A minibinder against a Terribacillus DNA gyrase inhibitor

The starting design was a 73-residue minibinder that lay against a DNA gyrase inhibitor from Terribacillus, using its third and fourth helices and the loop before them. Every statement here about structure or binding rests on computation, not experiment.

The target, possibly one domain of the full protein: MKTKVKIENIPTYRIAYFRRVGPYGAANYQTMQTLKEWAAAERLLDDTSIILGISQDNVETTEPQKCRYDAALVINEDFQQDDEVFIGELRGGKYVCFTVQHTAEAMTQAWTDIFHELSNNGFELDNRPTFERFTAKLLKEHYCEICIPIK

The starting binder: MKKLKLLSEEELVELLKNGDKEEIKEYLKEMMKGTAFSQQMLDFVVDNVNKIDDDLAKAIAKFVISYYKKNKQ

Here is the predicted structure of the unmutated complex.
């Protein structure tokens, strides 16, 4: 078993982010790398850092060519404006979070487990973005959390 | 597929395992209309149709049926 699950009330995050517009998929990796390289160059990464991969759009309202993916660093109020990034928020609330190994093989099994948990537990999805969350420890261990908003 | 009817679990499992990508995509988009079914979830299902075993197909089918019924009420 590779997937751990928990329910968490996640605070609203203030974020600095890079945005890609287009079909979700492998191209999002480059956007995430851009964020990581920027954050490293600005000396913004430490043991408390949180990086997010945010799928902003849903199937009901958005054609794949218009989907927005945000690669984001969680920032505090001391963050100085930088013209390379956008500033925004990811709304907090209740999420079901799945800790998964961040590999192509593990992601297929992770989504299998996610669909099982959603169907078995009757979670009611909320209309907020699904996102990947990487703490410093998770990054070092090649894990991420898939956070799905619930009511 | 314009006035789509909710498939049974068995019928939906068959669609997920043996349907083509566009058929599956259009069905799920219509049946999950009005829910928070993310594009990431849809893309996972569509991109992995050739890898969907019975267990995953059943999990997806139960999820879709449960959420469709809840949102139609």

Binder residues F37, M41, F44, V45, A59, I60 and F63 gathered around F115 on a target helix, and binder Q40 hydrogen-bonded to S55 on a target strand. Toward the edges, the binder met one target loop at V59 and E60 and another at E124 and L125. Each round below modified the current lead, the best design up to that point.

Round 1 tried D55L+F63W, which was predicted to be very harmful. On the fourth helix, binder D55 had hydrogen-bonded to target H116, and binder F63 had rested against target F115, L118 and L125. Leucine cannot make that bond, and tryptophan needs more room, but the variant could not be placed reliably enough to tell which mattered.

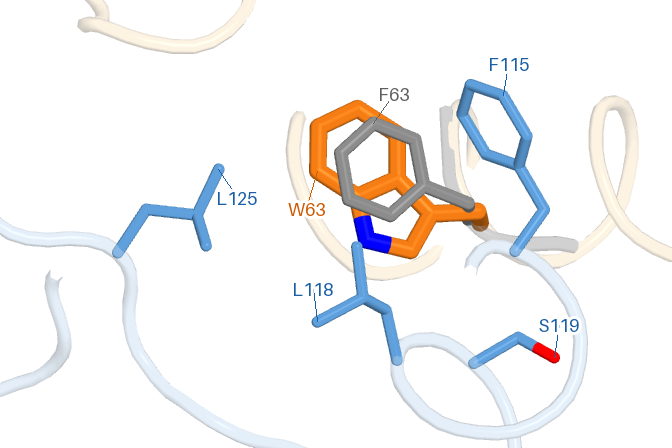
F63W is laid onto the earlier design's pose, with the old side chain gray, the new one orange, and target F115, L118, S119 and L125 blue. Throughout, dashed lines are the polar contacts of just the one model drawn; the text counts only contacts that most of the models share.

In round 2, A36S+F37S was expected to hurt badly. In the binder's loop, A36 had touched target L125 and D126, while F37 had met target F115. No dependable pose emerged. Two small polar side chains probably covered this largely greasy surface poorly.

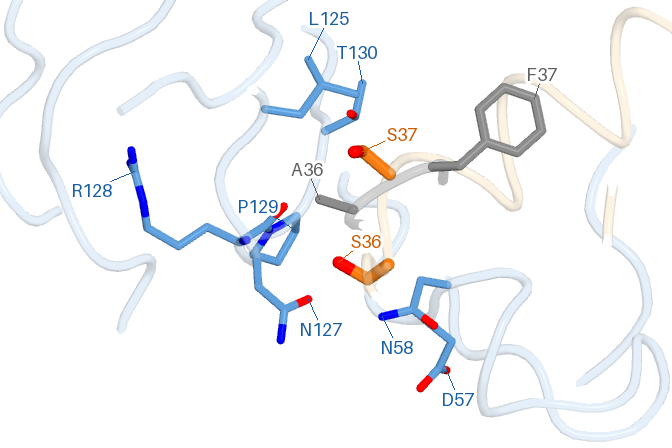
A36S+F37S is overlaid on the earlier pose near target D57, N58, L125 and N127.

G34L+Q39M, in round 3, was far inferior by the score. The backbone of binder G34 had hydrogen-bonded to target E60, and Q39 on the third helix had sat among target Y24, N58, V59 and C67. Leucine restricts a loop more than glycine does, and methionine lacks glutamine's polar tip. With the binding mode uncertain, either could have been responsible.

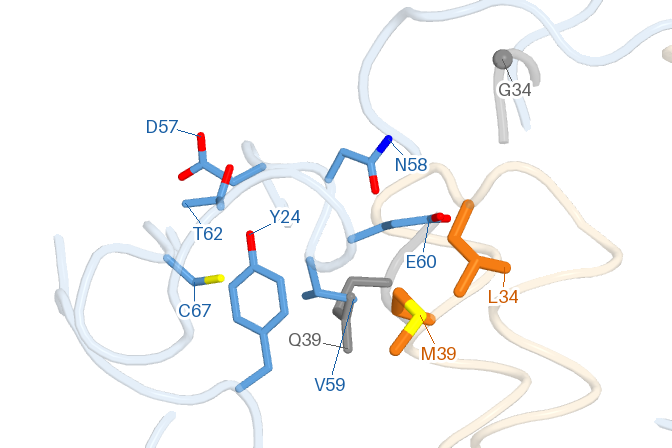
G34L+Q39M is shown with target Y24, N58, V59, E60 and C67.

Round 4 made V45T+F63Y, and the pair was predicted to be deleterious. Both binder residues had contacted target F115, and each substitution introduced a hydroxyl there. Burying such groups without partners is costly, a plausible explanation, although there was no trustworthy pose to check.

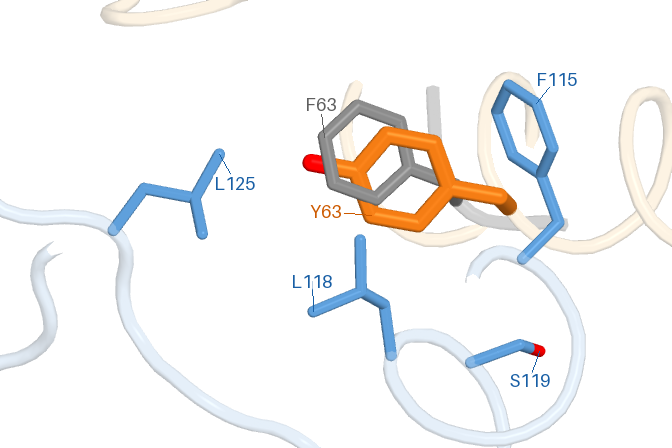
F63Y is shown with target F115, L118, S119 and L125.

Round 5 brought Q40N+L56F, predicted to be strongly harmful. Binder Q40 had reached target S55 while lying against W111, and binder L56 had touched target T112. Asparagine may have been too short for the hydrogen bond, or phenylalanine too bulky for its place. The modelled placement was too doubtful to say.

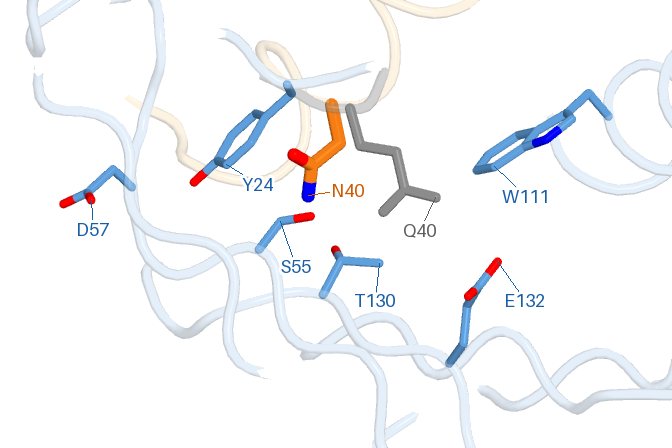
Q40N is shown with target Y24, S55, D57 and W111.

Q40S+Y67W followed in round 6 and was also expected to hurt greatly. Serine shortened binder position 40 further, while tryptophan enlarged the residue that had leaned on target L125. Again no pose was convincing. Two losses involving Q40 suggested that its reach mattered, though each came with another substitution.

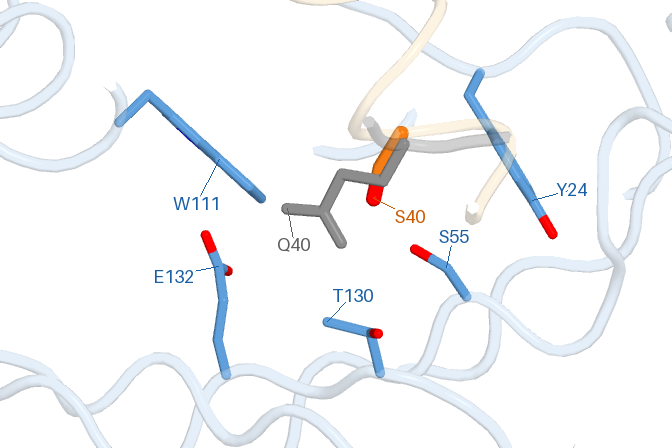
Q40S is shown with target Y24, S55, W111, T130 and E132.

In round 7, A36L+K62M was inferior by the score. Binder K62 had only grazed target S119, whereas A36 had sat directly against target L125 and D126. Leucine might have crowded the binder's loop, but the variant's position remained unresolved.

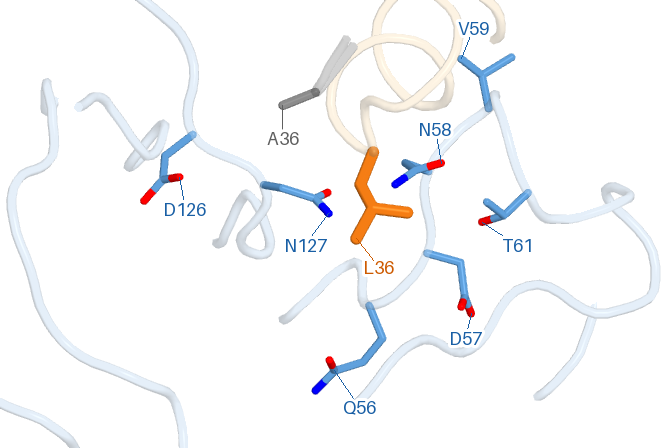
A36L is laid onto the earlier pose near target D57, N58, D126 and N127.

Round 8 tested F37Y+L42V, which was predicted to be harmful. It added a hydroxyl to the binder ring beside target F115 and shortened the leucine that had touched target V59. Both changes could have loosened the nonpolar fit, though no reliable complex was available to show it.

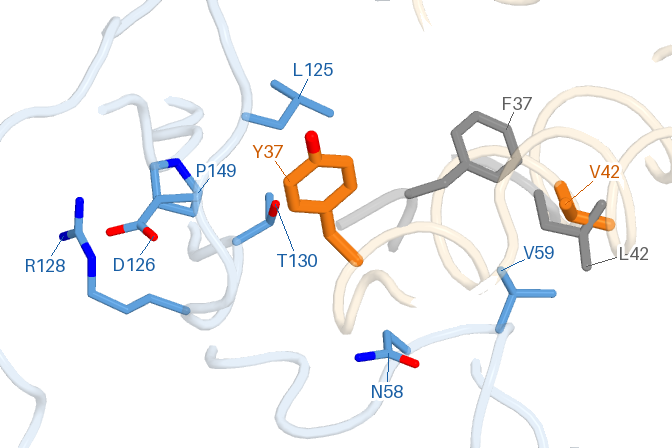
F37Y+L42V is overlaid on the earlier pose near target N58, V59, L125 and T130.

A59Y+K70Q, in round 9, was predicted to be highly deleterious. Binder A59 had tucked against target F115 and H116, and binder K70 had lain beside target E124. The variant found no credible pose. Tyrosine may not have fitted between the helices, and glutamine gave up a positive charge near an acidic residue. The starting design was still the current lead.

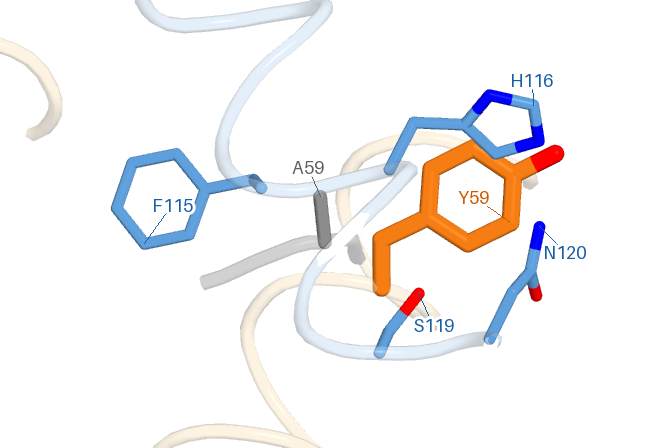
A59Y is shown with target F115, H116, S119 and N120.

Round 10 introduced A36G+F63L, which was predicted to be strongly beneficial. Binder G36 only brushed the target's loops where alanine had pressed against L125 and D126. Binder L63 kept contact with target F115 and L118 and met S119 in place of L125, while binder D55 lost its hydrogen bond to target H116. These contacts alone did not explain the gain. Smaller residues may have let the binder settle better, consistent with the earlier losses on enlarging either position, but neither substitution was tested alone. Both entered the current lead.

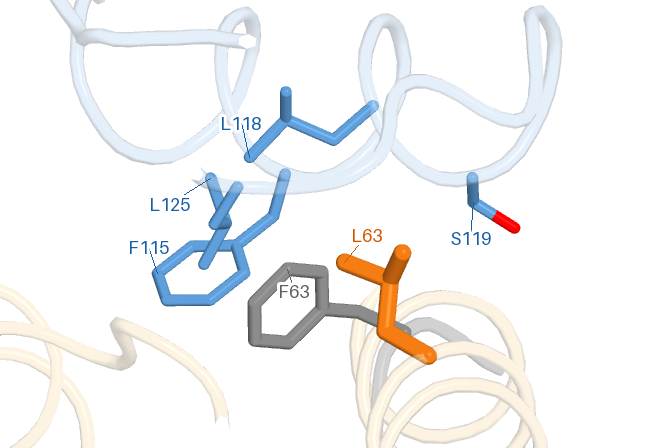
F63L is shown with target F115, L118, S119 and L125.

In round 11, K29R+L63N was far inferior by the score. K29, on the binder's second helix, had hydrogen-bonded to the backbone of target T62, something arginine could in principle also do. Asparagine resembles leucine in size but is polar, so it probably suited target F115 and L118 poorly. No firm pose was obtained.

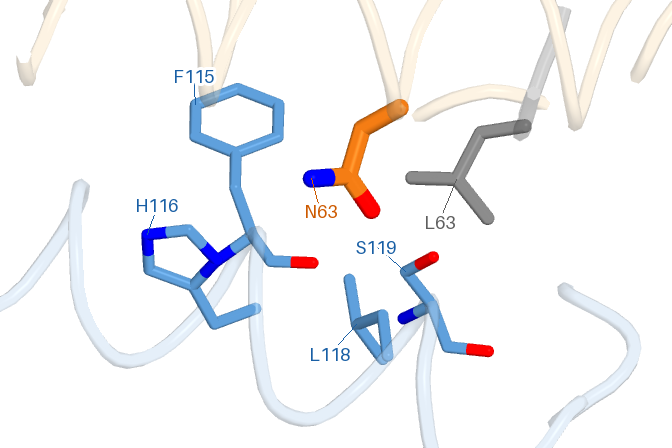
L63N is shown with target F115, H116, L118 and S119.

Round 12 combined F37Y+L63N and was expected to hurt severely. Binder F37 had contacted target V59 and F115 and shared a backbone hydrogen bond with V59, but Y37 merely skimmed F115. Binder N63 retained F115 while losing L118 and S119. Binder M41 also left target I148, F44 left target F115, and Y67 lost its bond to the backbone of target F123. Added polarity seemed to have disturbed the whole hydrophobic cluster.

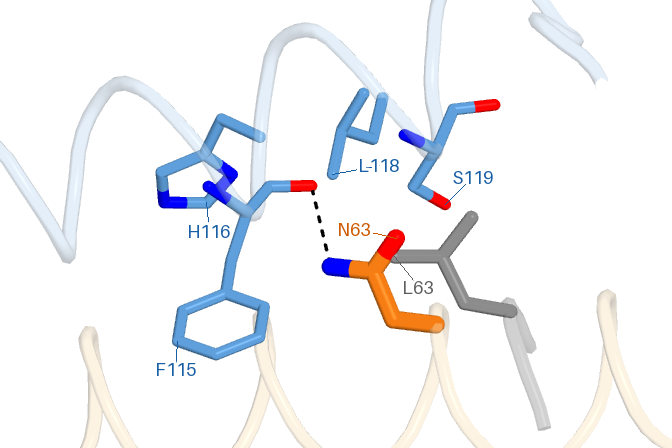
L63N from this pair is shown beside target F115, H116, L118 and S119.

Round 13 made S66F+Y67N, predicted to be helpful. Near the end of the binder's fourth helix, S66 had made no lasting contact, whereas F66 lay across target G122, F123 and E124. Binder N67 kept tyrosine's contact with target L125 and its hydrogen bond to the F123 backbone, and added a bond to the L125 backbone. A short amide is well suited to pairing with exposed loop backbone.

Elsewhere, binder F37 gained contact with target L125, and the backbone of binder A59 bonded to target S119. Binder Q39 lost its links to target D57 and C67, and binder L63 moved off S119. The better hold on the target loop presumably outweighed these losses, and both substitutions joined the current lead.

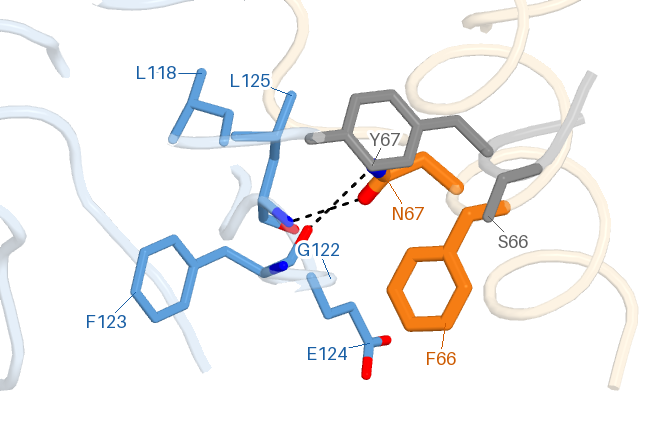
S66F+Y67N is shown with target L118, G122, F123, E124 and L125.

F37V+A59Q, in round 14, was predicted to be very harmful. Valine offered less reach than binder F37, which had spanned target F115 and L125. Glutamine added bulk where binder A59 had sat close to target H116 and S119. Both explanations echoed earlier rounds, but the pose was too uncertain to confirm them.

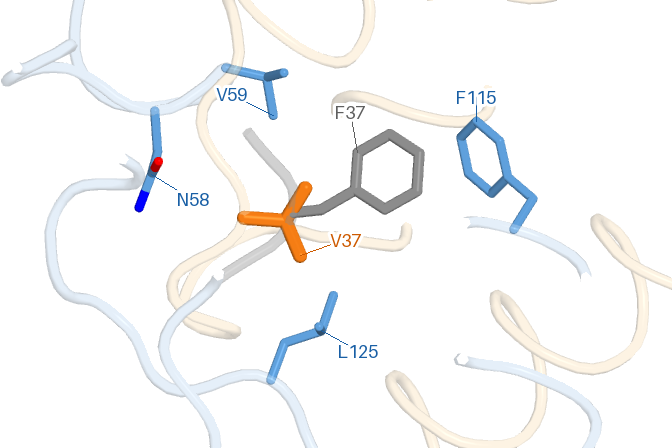
F37V is laid onto the earlier pose near target N58, V59, F115 and L125.

Round 15 tried M41L+I60Y, and the result was much inferior by the score. Binder M41 had touched target W111, F115, L125 and I148, but L41 reached only W111 and F115. Binder Y60 still met target F115, as isoleucine had, while binder F37 lost it. Methionine's long, flexible chain probably filled the pocket better than branched leucine, though the larger tyrosine may also have displaced its neighbors.

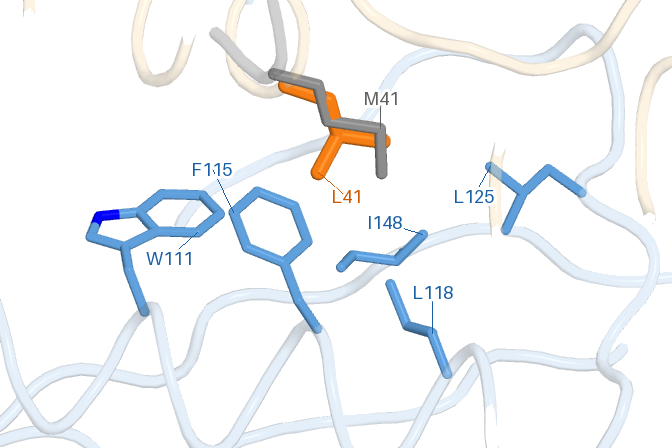
M41L is shown with target W111, F115, L118, L125 and I148.

In round 16, G34K+D55H was predicted to be neutral. Binder G34 had by then only grazed target N127, and K34 lay against target E60. Binder H55 made fuller contact with target H116 than aspartate had. These added contacts at the rim brought no apparent benefit, and the current lead stayed unchanged.

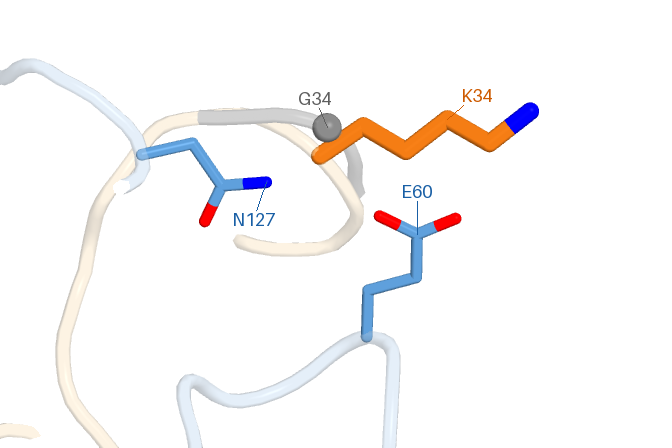
G34K is shown with target E60 and N127.

Round 17 tested D55A+F66L, which was predicted to be harmless. Binder A55, like aspartate, scarcely reached target H116. Binder L66 kept target G122 but lost F123 and E124. This suggested that the full aromatic contact was dispensable, although it did not establish N67 as the source of round 13's gain. Neither substitution was carried forward.

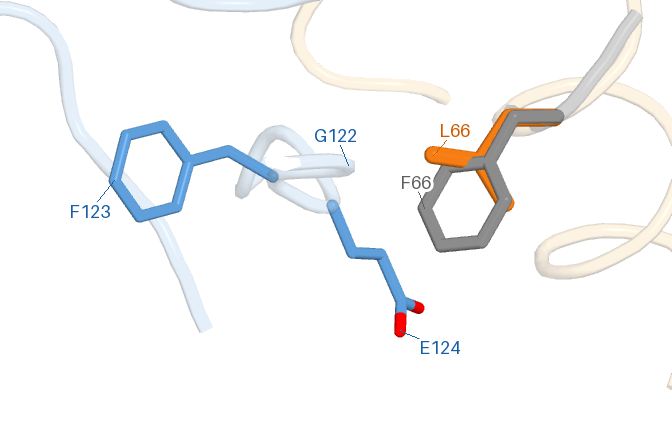
F66L is shown with target G122, F123 and E124.

F37I+Q40K, in round 18, was predicted to be deleterious. Binder I37 lost target F115 and only brushed N58, V59 and L125. Binder K40 stayed against target W111 but traded the S55 hydrogen bond for a salt bridge to E132. Binder Q39 regained a backbone bond to target D57, while binder M41 and L56 lost target I148 and H116, respectively. The new polar links apparently did not make up for what was lost.

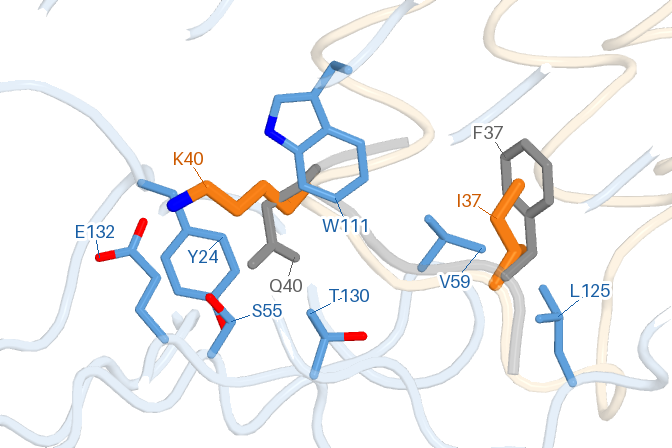
F37I+Q40K is shown with target S55, V59, W111, L125 and E132.

Round 19 made M41K+K70E, which was expected to hurt greatly. It put a charge at the binder position surrounded by target W111, F115, L125 and I148, and set an acid beside target E124. Charge burial and repulsion were both plausible causes, but no dependable pose resulted.

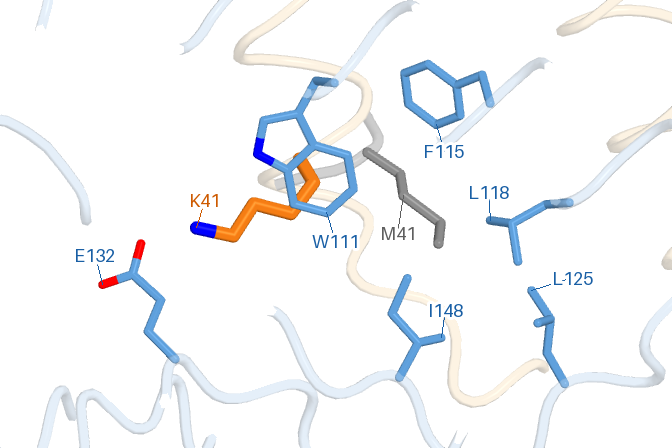
M41K is shown with target W111, F115, L118, L125, E132 and I148.

The best design overall came from round 13 and carried A36G+F63L+S66F+Y67N. It was far superior to the start by the score, and its interface was predicted with confidence.

The final binder: MKKLKLLSEEELVELLKNGDKEEIKEYLKEMMKGTGFSQQMLDFVVDNVNKIDDDLAKAIAKLVIFNYKKNKQ

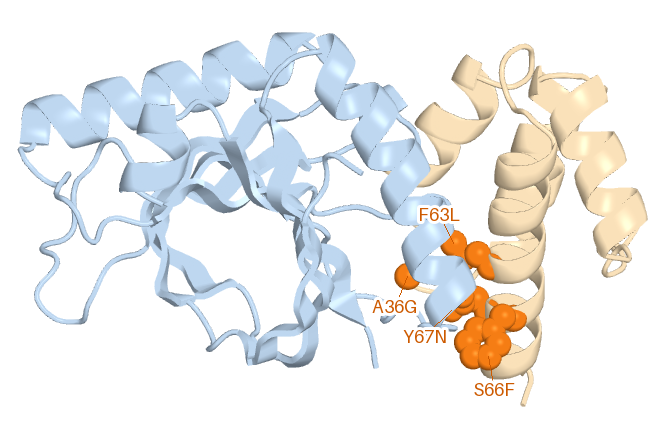
The whole final complex is shown with the target pale blue, the binder pale orange, and the side chains that differ from the start as orange spheres.

Because substitutions always came in pairs, preferences at single positions remained inferences. The predictions favored a close hydrophobic fit around target W111, F115, L118 and L125. On the binder, that meant phenylalanine at 37, methionine at 41 reaching to target I148, and leucine at 63, supported by F44, V45 and I60. They also favored glutamine at binder 40 to reach target S55, glycine at 36, and a small alanine at 59 against the target helix.

Along the target loop from G122 to L125, the predictions favored a nonpolar residue at binder 66 and a backbone-bonding asparagine at 67, with K70 retained beside target E124. Binder positions 34 and 55 accepted some variety in the later design. The changes the predictions disfavored were polar or charged groups in the hydrophobic cluster, extra bulk at binder 36, 59 or 63, and shorter side chains at 37 or 40.